The target is a bacterial type II toxin-antitoxin mRNA interferase toxin of the RelE/StbE family.

Target sequence: MKLFRTESFKRDFQSLPKDLQPRAEKAILLLAENPRHPSLRAKKIKGTKDSWEASVTMSHRIVYTLVDDTLILRRIGTHNILKRVPR

Starting nanobody, numbered sequentially along the chain: QVQLQESGGGLVQAGGSLRLSCAASGSILEIFAMGWYRQAPGKQRELVAHSFPSGSTIYADSVKGRFTISRDNAKNTVYLQMNSLKPEDTAVYYCNALILGSNGLWTFYWGQGTQVTVSS

Computed backbone of the complex, before any changes:
Amino acid sequence: MKLFRTESFKRDFQSLPKDLQPRAEKAILLLAENPRHPSLRAKKIKGTKDSWEASVTMSHRIVYTLVDDTLILRRIGTHNILKRVPR
Amino acid sequence: QVQLQESGGGLVQAGGSLRLSCAASGSILEIFAMGWYRQAPGKQRELVAHSFPSGSTIYADSVKGRFTISRDNAKNTVYLQMNSLKPEDTAVYYCNALILGSNGLWTFYWGQGTQVTVSS
């Protein structure tokens, strides 16, 4: 599995509370290892072509797209903010 | 183009210690995560310990307090100090890393594995 971080994702990550960054780092590792890992609770975002969300915490998610064998990390943040992003 | 090389495995009596090392070499622009997984015969591979750029670490519950991960970024090397070893720690230990290569993509790399055997 290959990963690409967008500039939006990098900015979102830097804006996270410091105590959430370790959990986000763990979620990124799990995505790279196996995006189907049960703890990620990955699900496709309805109304989008190929956007998915994976859990970081109960309140925070990673939005990504899968293109061939590459996961493109798009956004990270609260669920409400992420619903306004995907194409 | 990137290689992970483990060392430090072997046979040790219960209660003993071992120190594993893993060095990354090749076309490396950035290492996001480096750490260790293990697989015992007939079992699924499991996370042991991992380190991240924030300085955070994670450990499997079964090794907390006994194992310590550390990282030397100048040498692209991760270490696993294993103390108070138990027979249930017997497994092949794999180094693993998420690395930004010269192709601009982050790729997940695995070492060849090193056997750790703990006799009672």

Every structure and binding outcome here comes from computation, and none from experiment.

Does E30Y+F32T+F108L cost the starting nanobody anything in binding to the target?

Prediction: no cost; binding holds about level. In CDR1, T32 gives up the packing of F32 against target E25 and I28, and Y30 finds no steady partner. In CDR3, L108 keeps the phenylalanine's contacts with target A32 and E33 but lets go of L29. Binder N96 gains a hydrogen bond to target E33 while binder S56 loses one to E25, so gains and losses may cancel. The starting sequence remains the template, the best design so far, on which the next replacements are made.

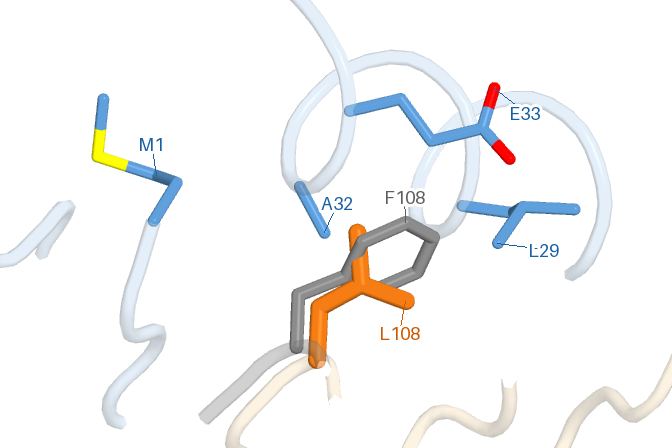
F108L beside target M1, L29, A32 and E33, with the old side chain gray, the new one orange and target residues blue. Here and below, any dashes link polar atoms that lie close in one sampled model; the text follows the consensus of the predictions, so the two can differ.

For binding to the target, is W106E an upgrade or a downgrade?

Prediction: neither; a sideways move. In CDR3, W106 packs against target L3 and R5 and makes a backbone-to-backbone hydrogen bond with L3. Glutamate keeps that bond and trades the packing for a salt bridge to R5, apparently an even exchange. The template stays.

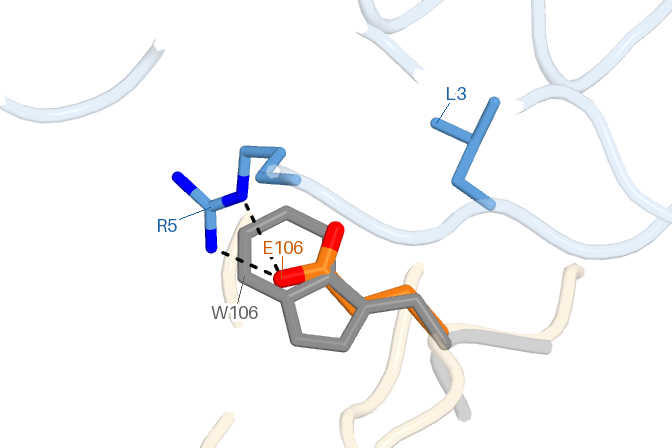
W106E with target L3 and R5.

Is the effect of N96S+W106E on affinity enhancing, neutral or detrimental?

Prediction: enhancing. E106 again bonds to the backbone of target L3 and pairs with R5, and now packs against R5 too. Binder F108 gains a backbone hydrogen bond with target M1, and binder W110 meets target E33. Since W106E alone is neutral, N96S seems to matter in this pairing, perhaps by letting CDR3 settle differently, as S96 has no steady target contact. This design becomes the template.

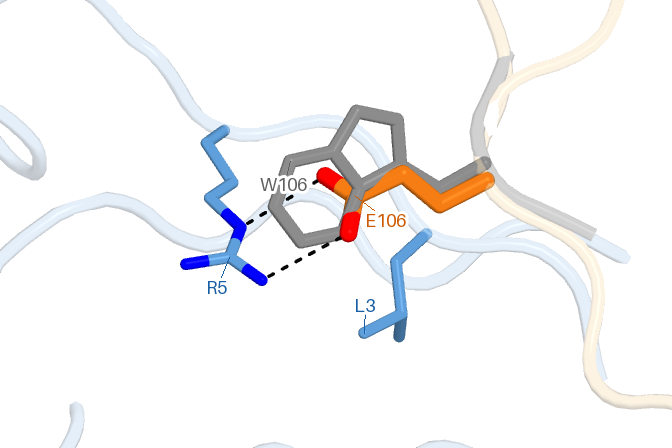
W106E, here in the design with N96S, beside target L3 and R5.

Do we give up any binding with F32L+A33L+S54K?

Prediction: yes, a great deal. No reliable bound structure emerges, so there are no new contacts to read. In the template, binder F32 and A33 only graze target R5 and L29, while S54 in CDR2 hydrogen-bonds to target E25. Longer side chains at binder positions 33 and 54 might crowd the interface, but no single replacement can be blamed.

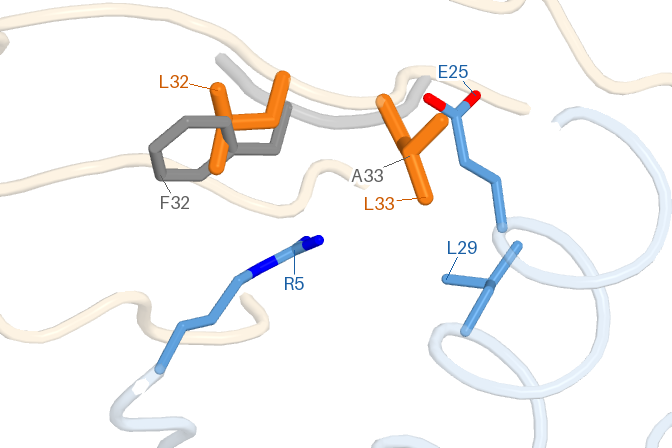
A33L and F32L near target R5, E25 and L29.

Is S56Y+L98Y+G104S an upgrade or a downgrade?

Prediction: a large downgrade. Y56 still rests on target P22 but lacks the serine's hydrogen bond to E25. Where L98 packs on target A32, Y98 also reaches L3 and L29 and bonds to the backbone of M1. S104, like the glycine, only brushes target F4. Meanwhile, binder I58, F108 and W110 lose contacts with target K26, M1 and E33, respectively. One residue's richer contacts can evidently come with a poorer overall fit.

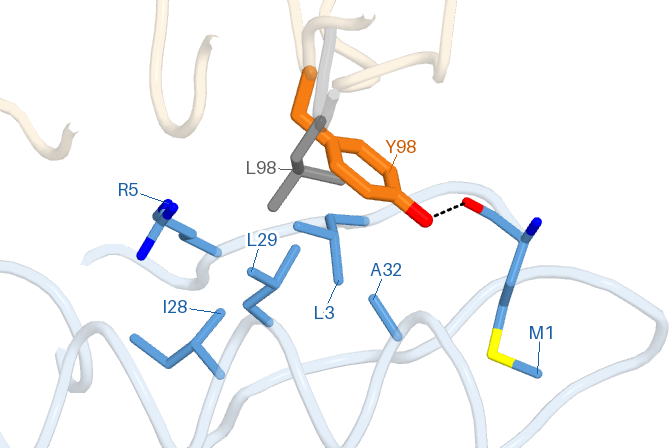
L98Y among target M1, L3, R5, I28, L29 and A32.

How should we classify E106R: enhancing, neutral or detrimental?

Prediction: detrimental. Arginine puts a positive charge where glutamate pairs with target R5, and it holds no steady contact. The salt bridge and the backbone bond to target L3 disappear, the nanobody shifts, and binder L105 leaves target F4. Charge repulsion is a likely cause, since uncharged tryptophan is tolerated here despite its bulk.

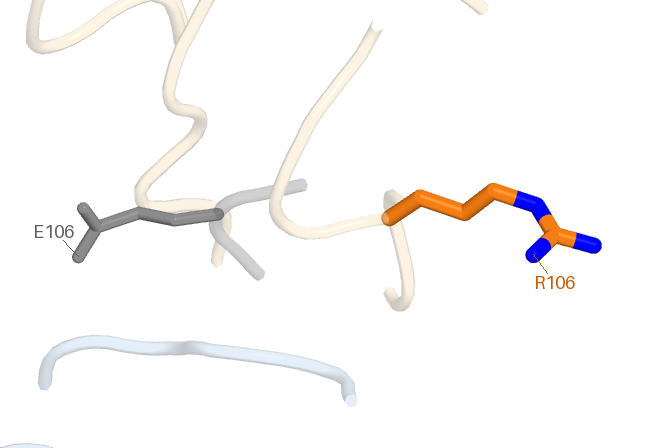
E106R, with the old binder laid onto the new pose and no target residue near enough to draw.

Does L105Q+F108W cost us anything in binding?

Prediction: yes, binding weakens. L105 in CDR3 packs against target K2 and F4, whereas the polar Q105 only skims F4. W108 keeps the packing on target L29, A32 and E33 but loses the backbone bond to M1. The nanobody shifts, and binder E106 loses its bonds to target L3 and R5. Either replacement could be unseating the loop.

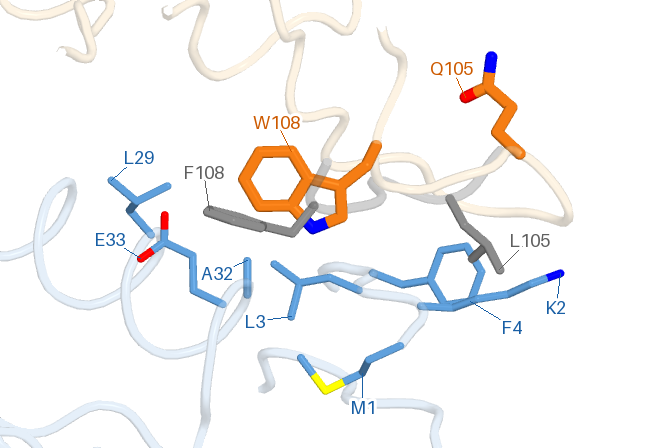
F108W and L105Q with target M1, K2, L3, F4, L29, A32 and E33.

Would L105M be an upgrade or a downgrade?

Prediction: neither. Methionine keeps the contact with target K2 and exchanges F4 for T70. A flexible hydrophobic side chain seems to serve about as well as leucine on these target strands. The template keeps L105.

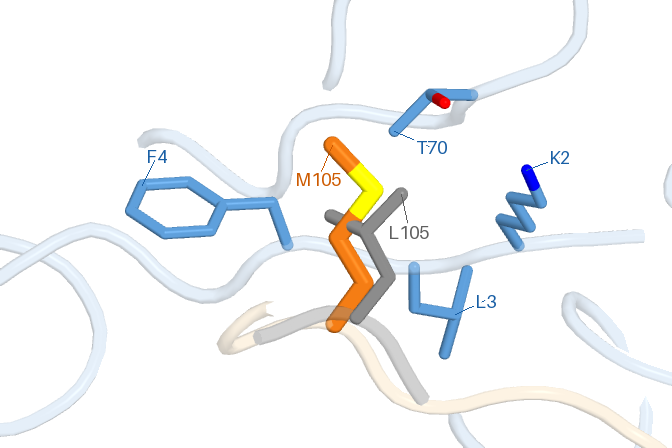
L105M with target K2, L3, F4 and T70.

Is F108Y enhancing, neutral or detrimental for affinity?

Prediction: detrimental. Tyrosine keeps the backbone bond to target M1 and the packing on L29, A32 and E33, and binder framework residue R45 even gains a salt bridge to E33. These contacts do not explain the loss. Possibly the added hydroxyl is awkward to accommodate against the helix.

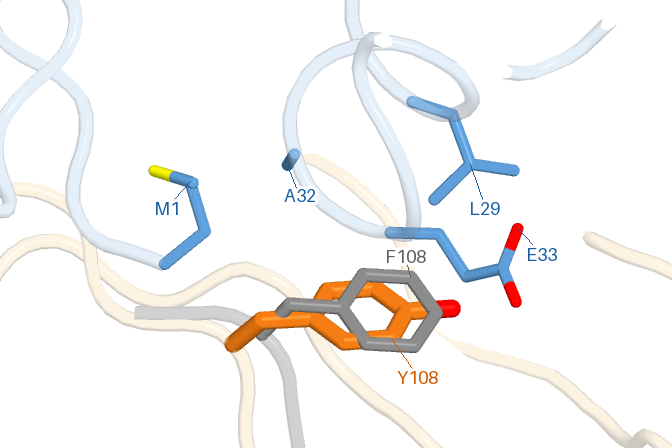
F108Y with target M1, L29, A32 and E33.

Is there a binding cost to H50R+F52W+G104A?

Prediction: yes, a severe one. The complex can no longer be modelled with confidence. In the template's CDR2, H50 packs on target L29 and F52 on E25 and L29, so larger side chains may not fit against this helix. Binder G104 has little contact with the target, but its flexibility could matter to the shape of CDR3.

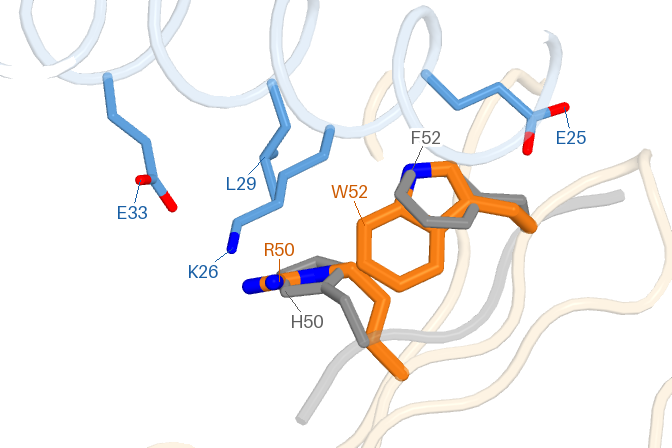
F52W and H50R near target E25, K26, L29 and E33.

Upgrade or downgrade: which is F52K+L105T?

Prediction: a downgrade. K52 forms a salt bridge with target E25 but abandons the phenylalanine's packing on L29. The shorter T105 only grazes target K2, L3 and T70, where leucine lies against K2 and F4. The new charge pair probably cannot repay the hydrophobic contact lost across both sites.

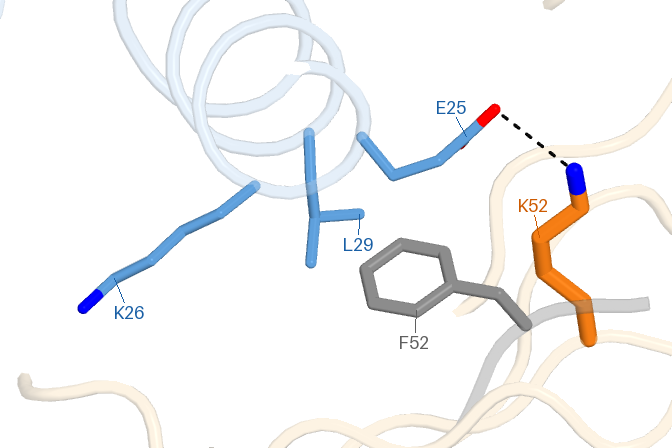
F52K with target E25, K26 and L29.

What is the effect of S54V on affinity: enhancing, neutral or detrimental?

Prediction: neutral. Valine has no hydroxyl to continue the serine's hydrogen bond to target E25, and it makes no steady contact instead. That bond appears dispensable, perhaps because binder S56 also bonds to E25. The template keeps S54.

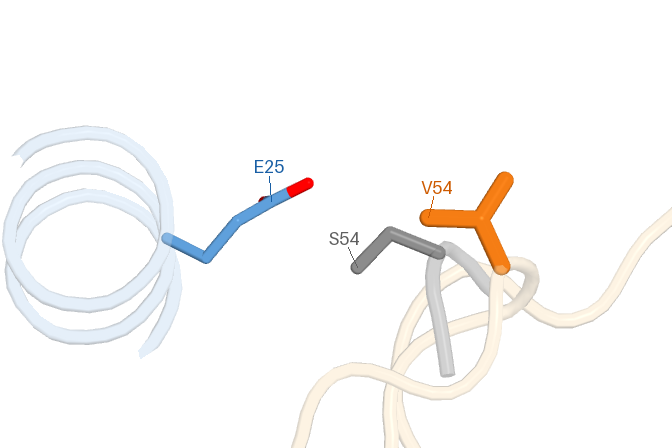
S54V beside target E25.

Does F52Y+G104R cost us anything in binding?

Prediction: yes, heavily. No dependable binding arrangement is found. Tyrosine adds a hydroxyl to the ring that packs on target E25 and L29, and arginine replaces a glycine lying near target F4. Each design that replaces binder G104 fares very badly, but each also alters CDR2, so the glycine's importance remains a suspicion.

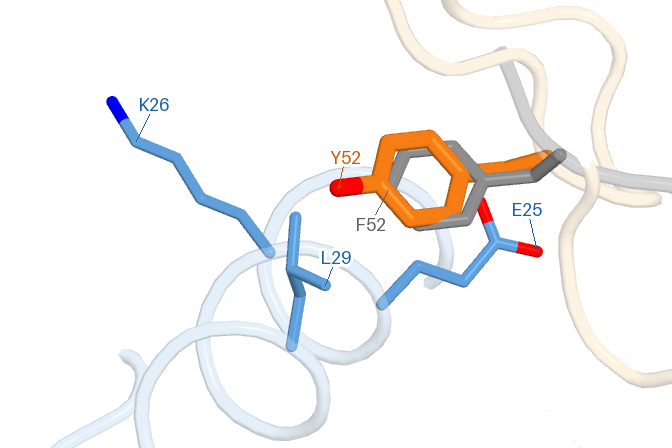
F52Y near target E25, K26 and L29.

Is F108L on its own an upgrade or a downgrade?

Prediction: an upgrade. Leucine packs on target A32 and E33, without the phenylalanine's L29 contact or backbone bond to M1, and binder W110 leaves E33. A tally of contacts would not suggest a gain, but a smaller, nonaromatic side chain may sit more comfortably here. In the first design, other replacements or the different template may have masked this benefit. The template now carries N96S+W106E+F108L.

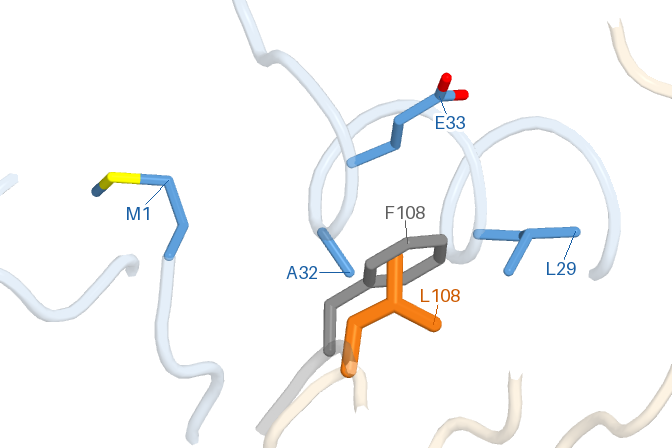
F108L as a single replacement, with target M1, L29, A32 and E33.

Where does E30R+E106W fall: enhancing, neutral or detrimental?

Prediction: detrimental. Binder E30 has no steady contact, but R30 brings a positive charge close to target R5. W106 keeps the backbone bond to target L3 and packs on L3 and R5, yet cannot form the salt bridge. Both replacements plausibly make the surroundings of R5 less favorable, outweighing the packing that binder F32 regains on target E25 and I28.

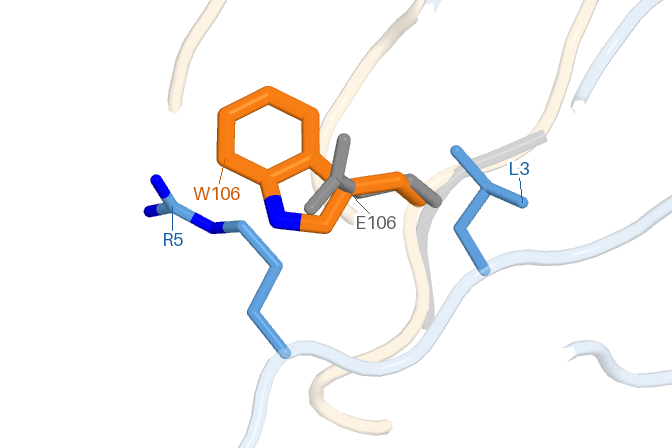
E106W with target L3 and R5.

Do we pay anything in binding for P53I+S96N+S102P?

Prediction: no, binding improves. I53 in CDR2 only brushes target E25, as the proline does, and binder positions 96 and 102 have no steady contact before or after. The gains lie elsewhere: binder F52 adds packing on target K26, and binder E106 on L3. Moving prolines may reshape the loops, though no single replacement can take the credit. This design becomes the template, with the original N96 restored.

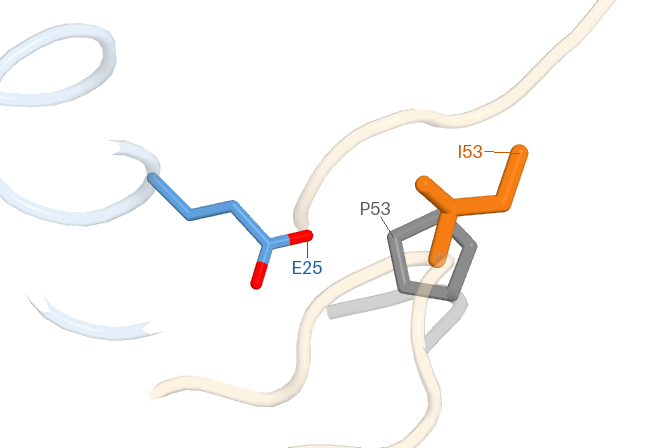
P53I beside target E25.

On this template, is L108F an upgrade or a downgrade?

Prediction: a downgrade. Phenylalanine adds target L29 to the leucine's contacts with A32 and E33, and binder F32 and L98 also gain packing. However, binder E106 loses its packing on target L3 and R5. The ring may favor the helix at the strand's expense, and leucine is preferred in a second background.

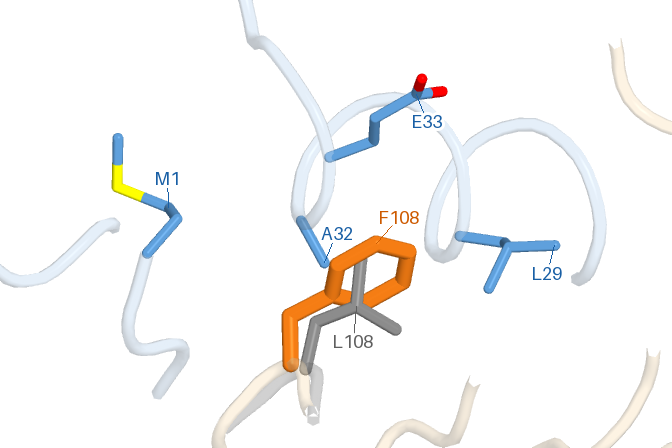
L108F with target M1, L29, A32 and E33.

Should A33Y+S54Y be classed as enhancing, neutral or detrimental?

Prediction: detrimental. Y33 packs on target L29, which alanine scarcely reaches, and Y54 swaps the hydrogen bond to target E25 for packing on F13. Meanwhile, binder Y37 loses its packing on target E33, and binder L108 on A32. Since S54V sheds the same hydrogen bond harmlessly, added bulk is the likelier problem.

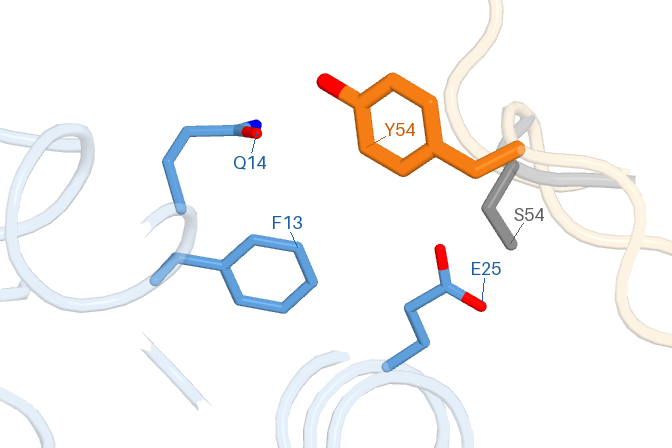
S54Y with target F13, Q14 and E25.

The best design overall carries P53I+S102P+W106E+F108L. It has a confidently modelled interface and is predicted to bind far better than the starting nanobody.

Final sequence: QVQLQESGGGLVQAGGSLRLSCAASGSILEIFAMGWYRQAPGKQRELVAHSFISGSTIYADSVKGRFTISRDNAKNTVYLQMNSLKPEDTAVYYCNALILGPNGLETLYWGQGTQVTVSS

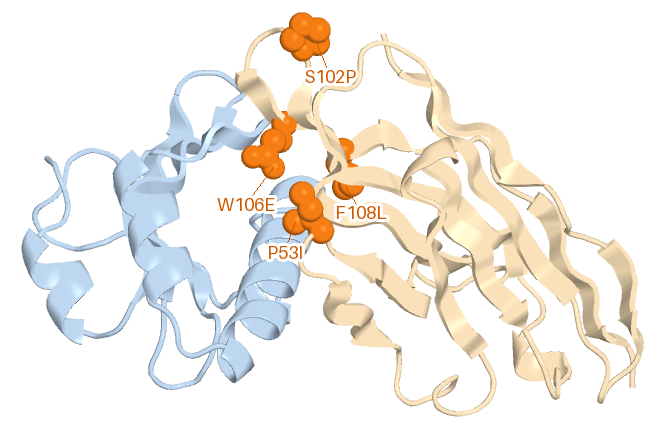
The final complex, with the target pale blue, the binder pale orange and side chains that differ from the start as orange spheres.

What, then, does this target want from a binder? The predictions favor holding its first strand and a helix together. On the strand, binder position 106 makes a backbone bond with target L3, and glutamate there complements R5, although it gives no gain over tryptophan by itself. Binder position 105 suits leucine or methionine, near target K2 and F4.

On the helix, the clearest predicted preference is for leucine over an aromatic ring at binder position 108, against target A32 and E33. The favored designs also keep binder H50 and F52 on target L29, I58 on K26, and the hydroxyls of S56 and framework Y37 bonded to target E25 and E33, respectively.

The predictions argue against positive charge near target R5 and against aromatic side chains at binder position 108. Less certainly, since these replacements appear only in combination, they discourage bulky residues at binder positions 33 and 54, polar ones at 105, and replacing binder F52 or G104. Throughout, they favor side chains that fit without disturbing their neighbors' contacts over those that merely touch more of the target.